# A minibinder against a DUF3848 protein, side chain by side chain

The starting design is a 94-residue minibinder that lays its third helix along a DUF3848 domain-containing protein from Coprobacillaceae, with its first helix touching alongside.

Target: MNPQQLKNKLNKKIQKEYDEFIERLKLLSPEQIIERSYEKVFKEELMTTVQYKELSKSEINALLKMDYPLDSLYQEWLKNDLSYIPLIEDTVDDHMKKVMKLQKKDSLER

Starting design: SEEIKKYIKEIDEKIKELAKQAKELSKKLSKSKNSKIRKINKELYERFKSIVFEYKKNLSDYNPDDLILAASTLVKGMILVILMKLLLREDKKQ

Predicted structure:
């Protein structure tokens, strides 16, 4: 099977996995649907990325050998540090600046 | 259902707050002296507006697909706002 034929097979396998995930999601409670929305968004993005990305024949075959290649990619995505720590630190700093300004204003208006 | 409708209404209010934040961030970033930052800002804000528009257009009868759509839109909106905040942080370093 040539690389394009293998890629088409992979894309169909991943699409099927995604569609089954969505069907299971529809059967969950509203709270569970909301809790898993992050997973839905990134699995969709990973699936789209695989569709556009040029992969070698060996990479395609490696993914085809997996029972759940999309979930495997998602678990690998979760290992990335998308740390919000700098934004959290900024939030704390900004809040304390506002609090300190308000406390100084209250002291001066006495 | 009525339960799904209540959750979508709560999510919609959160999306409105994100839209306010995205608009404010877009205004700040549009004034950047760095043309690359201005270009990225335009792409992020246009994408944010697009996902909100598609959400409103495709909302129907408050079925489970609608809740998936609403919750997905909120996550996408939060990611875009976070990216805009990180872009603003990078702009302040320059």
């Amino acid at each position: 099977m040539n690389p394009q034929q293998l890629k088409n097979k992979l894309n169909k396998k991943i699409q099927k996995e995604y569609d089954e995930f969505i069907e299971r999601l529809k059967l969950l409670s509203p709270e569970q649907i909301i809790e898993r929305s992050y997973e839905k968004v990134f699995k969709e993005e990973l699936m789209t990325t695989v569709q556009y990305k040029e992969l070698s024949k060996s990479e395609i075959n490696a993914l085809l050998k997996m029972d759940y290649p999309l979930d495997s990619l998602y678990q690998e995505w979760l290992k990335n540090d998308l740390s919000y720590i700098p934004l959290i630190e900024d939030t704390v700093d900004d809040h304390m600046k506002k609090v300190m300004k308000l406390q100084k204003k209250d002291s001066l208006e006495r | 259902s009525e339960e799904i409708k209540k959750y979508i209404k709560e999510i919609d209010e959160k999306i409105k707050e994100l839209a306010k934040q995205a608009k404010e961030l877009s205004k700040k970033l549009s004034k950047s002296k760095n043309s690359k930052i201005r270009k990225i800002n335009k792409e992020l804000y246009e994408r944010f507006k697009s996902i909100v528009f598609e959400y409103k257009k495709n909302l129907s009868d408050y079925n489970p697909d609608d809740l998936i759509l609403a919750a997905s839109t909120l996550v996408k909106g939060m990611i875009l706002v976070i990216l805009m905040k990180l872009l603003l942080r990078e702009d302040k370093k320059q």

Binder residues E3, Y7, I11, L67 and A71 surround a hydrophobic patch formed by target P30, I33 and I34. Further along helix 3, V75 and I79 meet the target's surface from S37 to F42, and the helix's far end reaches target L87 and D90. All structures and outcomes here come from computation, and none has been checked by experiment. Each variant is compared with its parent, the best design up to that point.

## The edges of the interface and helix 1

The replacements N63D and L83Q are predicted to benefit binding relative to the starting design. Binder position 63 lies in the loop before helix 3 and position 83 within that helix. Neither touches the target steadily before or after, so contacts do not explain the gain. Both are carried forward.

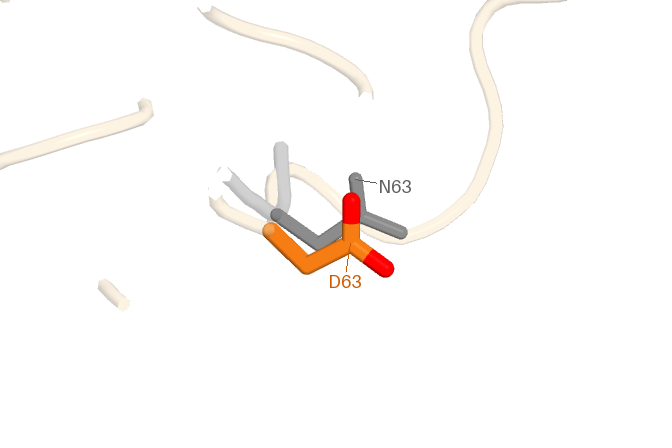
N63D has no target residue near enough to draw; close-ups show old side chains in gray, new ones in orange and target residues in blue. In every panel, a dashed line is a polar contact in that particular model; the discussion ignores those that don't recur across predictions.

Next come Y7L, K16E and I82L, which diminish predicted binding and are dropped. In helix 1, leucine still touches target P30 and I34 but cannot make tyrosine's hydrogen bond to target E31. Binder position 82 also loses target L87, and binder V75 loses target Y38, while position 16 stays off the interface. Any of these losses could contribute.

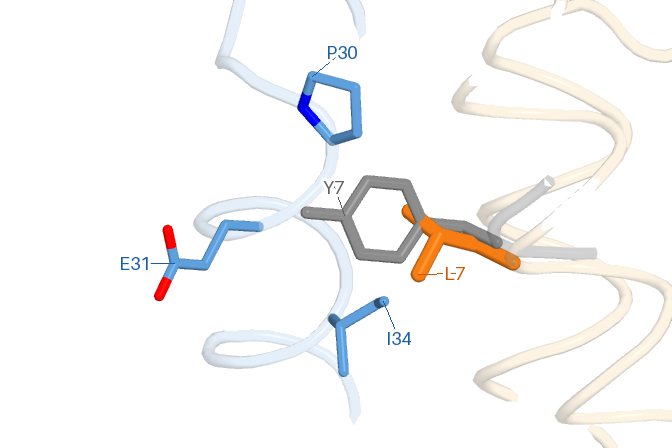
Y7L beside target P30, E31 and I34.

F53K and K57S leave the modelled binder about as sticky as its parent. Both sit in helix 2 without lasting target contacts, which may be why such different chemistry matters so little. The parent stays.

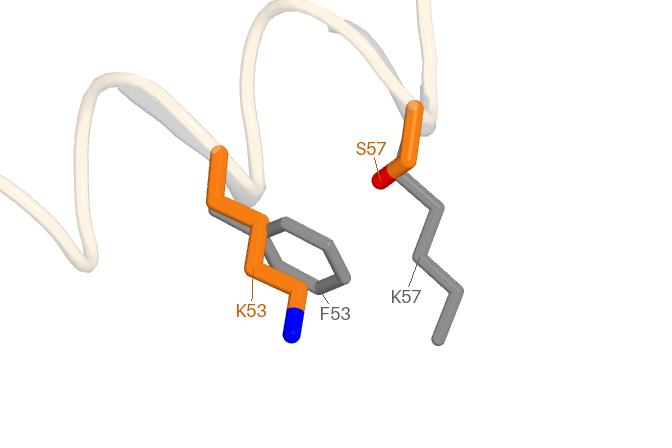
F53K and K57S, with no target residue near enough to draw.

## Along helix 3

With L67V, L86Y and R89M in place, predicted binding is far weaker, and the variant is discarded. It has no reliable placement on the target, so only the parent offers clues. A shorter valine may not span target P30, I33 and I34 as leucine does, and methionine cannot keep arginine's salt bridge to target D90. Tyrosine also adds bulk where the binder meets target L87.

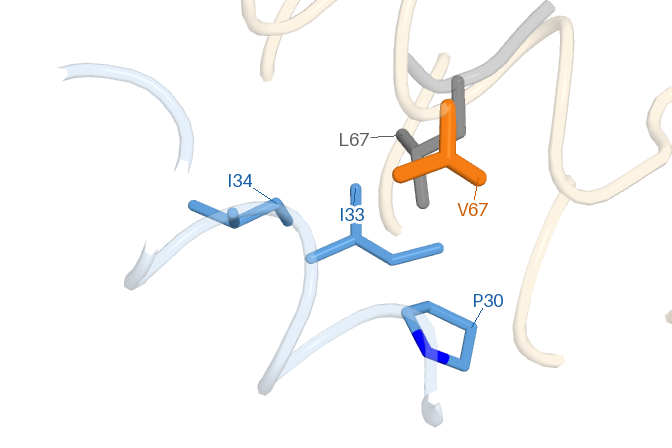
L67V with target P30, I33 and I34.

P64I, M78S and I82A are expected to tighten binding, and all three are kept. At the start of helix 3, isoleucine reaches target I33 where proline touched target K26, plausibly extending the hydrophobic interface. Binder position 82 trades target L87 for Y84, and position 78 makes no steady contact. The gain comes despite some lost packing against target K26 and K40. Binder K76 also loses its close approach to the like-charged target K40, so the credit cannot be assigned to one replacement.

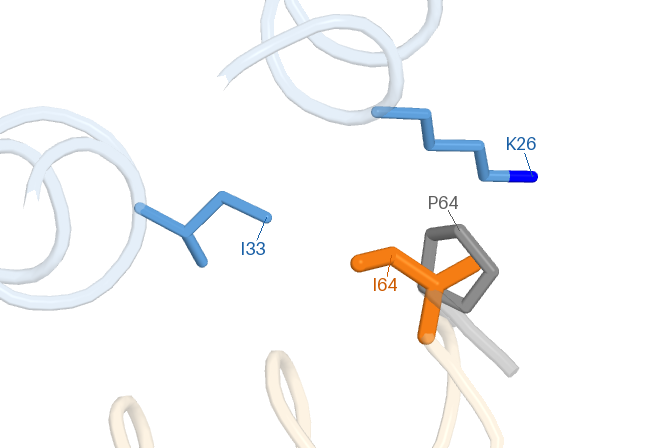
P64I with target K26 and I33.

I4L, S72L and K76N are predicted to be highly detrimental, and the parent stands. The bound arrangement becomes uncertain. In the parent, binder S72 hydrogen-bonds to target K40, binder K76 rests against target V41, and binder I4 grazes target P30. Leucine cannot replace serine's hydroxyl, and asparagine lacks lysine's reach, either of which could loosen the middle of the interface.

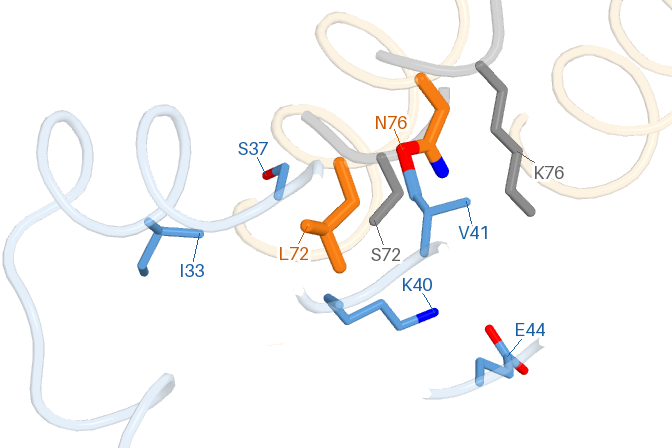
S72L and K76N among target I33, S37, K40, V41 and E44.

The next variant carries I64W, I79K and R89K. Computed binding falls sharply, and it is set aside. Tryptophan still meets target I33, but binder D65 and I68 lose their hold around target L25 and K26, perhaps because of its bulk. Binder K79 gains a salt bridge to target D81 yet puts a charge beside the nonpolar target F42, while binder K89 lets go of target P86 and D90.

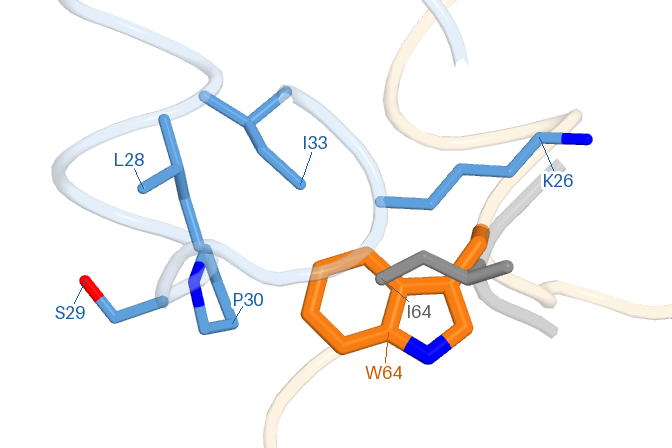
I64W near target K26, P30 and I33.

## Facing target P30, I33 and I34

I64A and L67Q make the modelled binder far less sticky, with no dependable docking, and neither is kept. In the parent, both positions touch target I33. Shrinking one and making the other polar probably leaves the hydrophobic patch poorly covered.

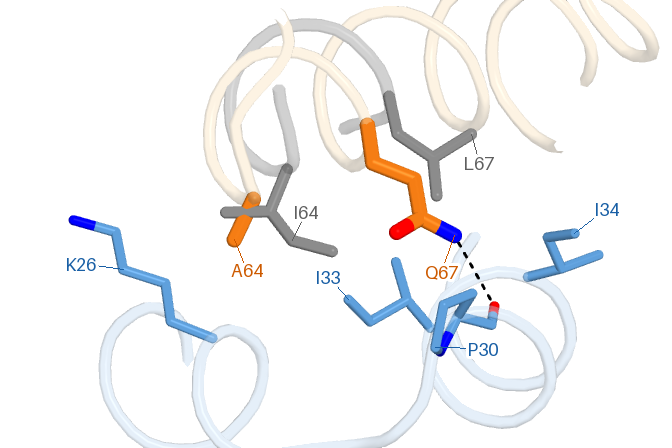
L67Q and I64A with target K26, P30, I33 and I34.

With I64D, L67M and A71F, binding is predicted to be much weaker than for the parent, which is retained. No trustworthy complex emerges. Aspartate would bring a charge next to target I33, and phenylalanine may not fit where the small binder A71 meets target I34. Methionine's part cannot be separated here.

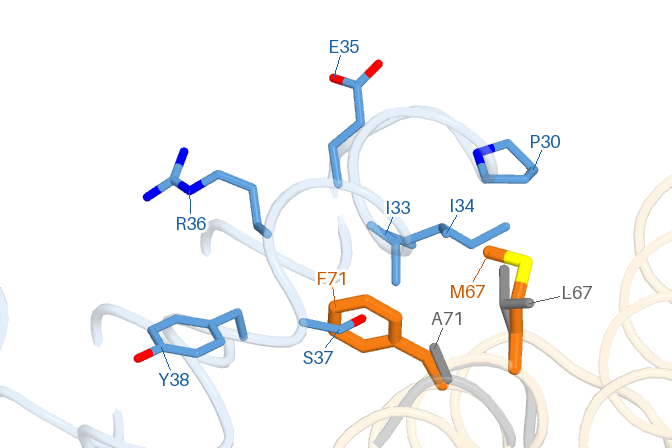
L67M and A71F laid onto the parent's pose, near target P30, I33, I34 and S37.

L67M, I79V and R89K are expected to make the binder hold more tightly, and this variant becomes the parent. Flexible methionine keeps leucine's contacts with target P30, I33 and I34, while binder I64 adds target K26 and binder I68 adds target I33, suggesting a snugger fit. Valine still reaches target F42, and lysine gives up target P86 and D90. Since L67M and R89K are tolerated here, their companions probably drove the earlier losses.

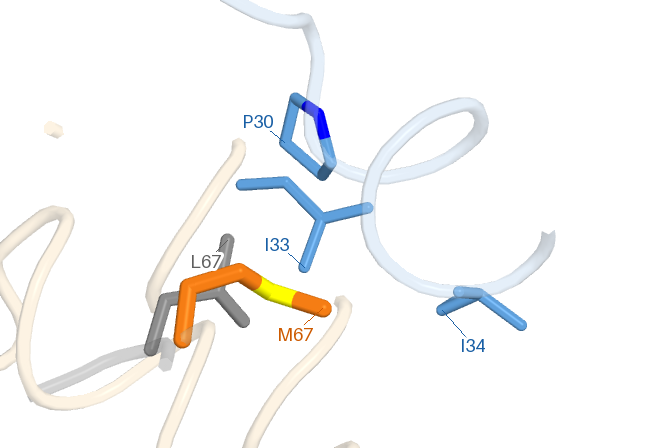
L67M against target P30, I33 and I34.

Y7I, D65E and V75L are predicted to harm binding greatly and are not adopted. The binder's position is left unresolved. Isoleucine removes the ring lying over target P30 and I34, glutamate lengthens the side chain paired with target K26, and leucine may crowd target S37, Y38 and V41. Preserving charge or hydrophobicity need not preserve fit.

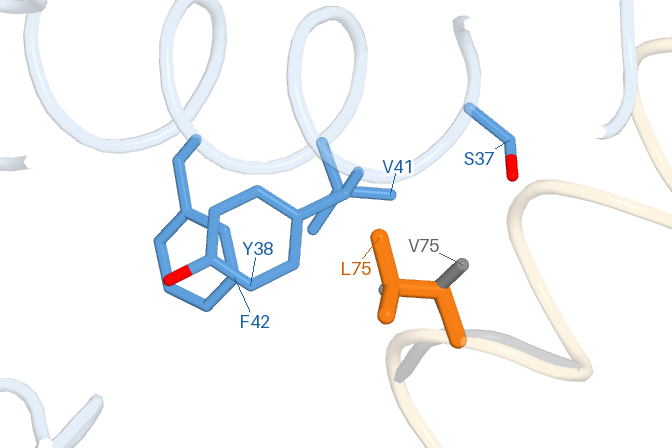
V75L laid onto the parent's pose, with target S37, Y38, V41 and F42.

Here the replacements are I40V, L44R and A71R. Modelled binding is greatly diminished, with no credible bound structure, so the parent remains. Arginine at binder position 71 would push a long, charged chain toward target I34, and like phenylalanine it may simply be too big. The other two positions lie off the interface in helix 2, where changes could disturb the binder's own fold.

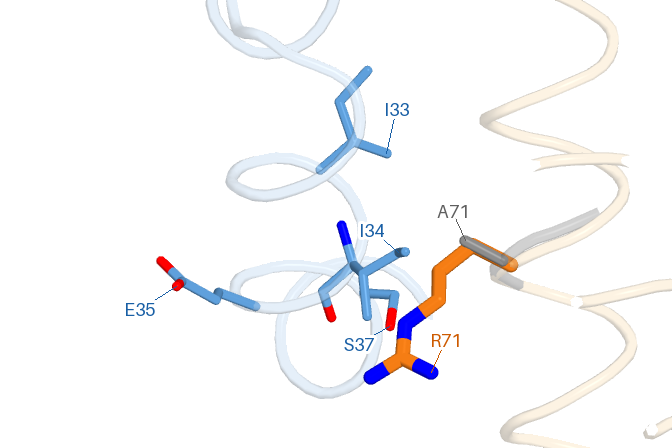
A71R laid onto the parent's pose, with target I33, I34, E35 and S37.

Y7L, Q83A and K85Y render the binder far less sticky in the prediction and are dropped. Binder L7 touches target P30, I34 and now Q103, but the binder shifts: its M67 and A71 leave target I34, and its I68 leaves target I33. Neither new helix 3 residue makes steady contact. Poorer coverage of the patch is a likely cause.

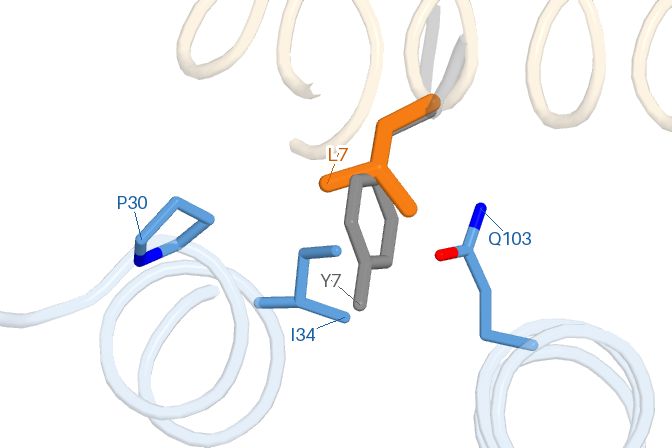
Y7L with target P30, I34 and Q103, the parent laid onto the variant's pose.

## Facing target S37 to F42

With I64E and V75Q in place, predicted binding is weaker, and the parent is kept. The binder moves, and its L86 picks up target I88. Glutamate retains target K26 but loses I33, while glutamine sits against target S37, Y38 and V41 as valine did. Polar groups probably suit these largely nonpolar spots less well.

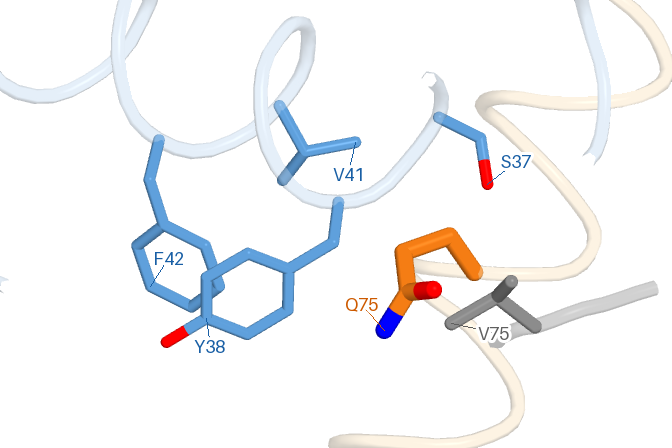
V75Q with target S37, Y38, V41 and F42.

V75T and Q83Y are expected to loosen binding and are not carried on. Threonine, similar to valine in shape, gains a hydrogen bond to target S37 but loses target Y38. Tyrosine adds contacts with target L82 and Y84. The new interactions may not repay the lost hydrophobic packing, though neither replacement is tested alone.

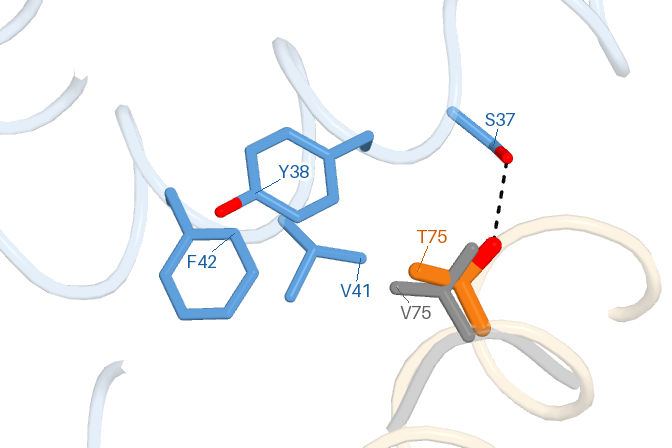
V75T with target S37, Y38, V41 and F42.

D65P, V79L and Q83V are predicted to be strongly detrimental, leaving the parent in place. Proline removes the salt bridge to target K26, leucine still meets target F42, and valine has no steady partner. The binder also repositions, pulling its M67 and I68 off target I33 and its A71 off target I34, which may account for much of the loss.

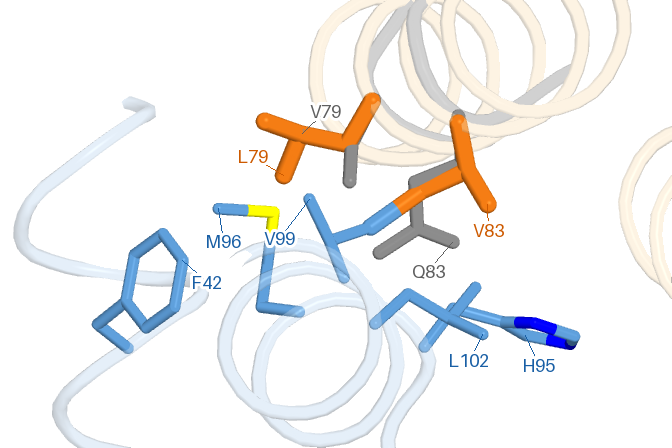
V79L and Q83V with target F42, H95, M96, V99 and L102, the parent laid onto the variant's pose.

## Helix 1 beside target E31

Another variant combines E3R, Y7F and R47M. Computed binding is diminished, and the parent holds. Arginine exchanges contact with target P30 for a salt bridge to target E31, phenylalanine touches target P30, E31 and I34, and methionine in helix 2 stays off the interface. Binder A71 again loses target I34, which may outweigh the new charge pair.

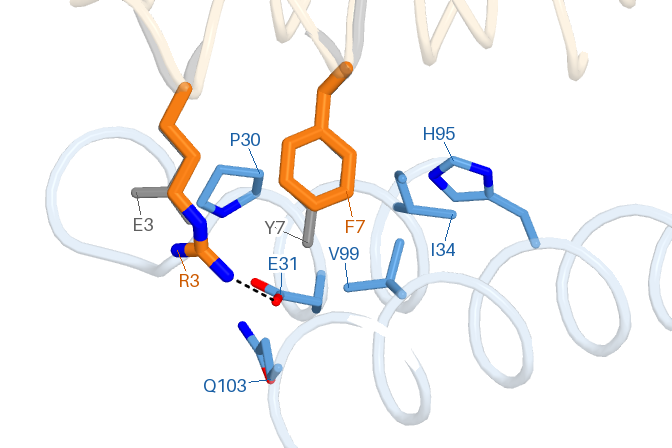
Y7F and E3R near target P30, E31 and I34, the parent laid onto the variant's pose.

## The whole interface

The best design carries N63D, P64I, L67M, M78S, I79V, I82A, L83Q and R89K. It is predicted to bind far better than the start, with a confidently modelled interface.

Final design: SEEIKKYIKEIDEKIKELAKQAKELSKKLSKSKNSKIRKINKELYERFKSIVFEYKKNLSDYDIDDMILAASTLVKGSVLVAQMKLLLKEDKKQ

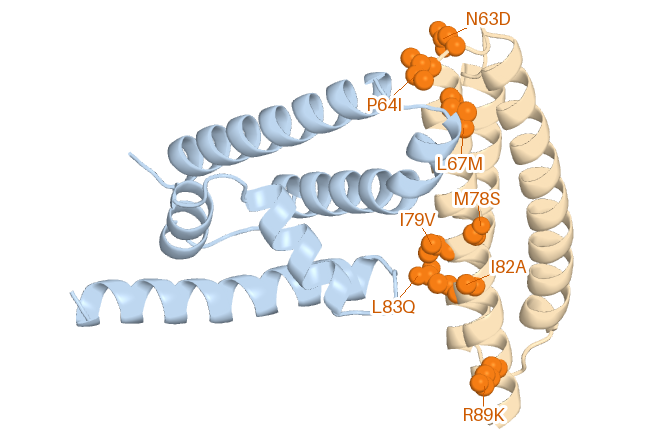
The final complex, with the target pale blue, the binder pale orange and side chains that differ from the start as orange spheres.

Because replacements come in groups, preferences at single positions are inferences. Above all, the predictions favor close hydrophobic coverage of target P30, I33 and I34. On the binder, that means tyrosine at 7, isoleucine at 11, 64 and 68, methionine or leucine at 67, and a small alanine at 71. They also favor compact, branched nonpolar residues further along: valine at 75 against target Y38 and V41, and valine or isoleucine at 79 against target F42.

Around this core, the favored design pairs binder D65 with target K26, binder S72 with target K40, and binder K76 with target E44, while the salt bridge to target D90 appears dispensable. The predictions argue against bulk at binder position 71, polar residues at 64, 67, 75 or 79, and new contacts at the rim that come at the expense of the hydrophobic patch.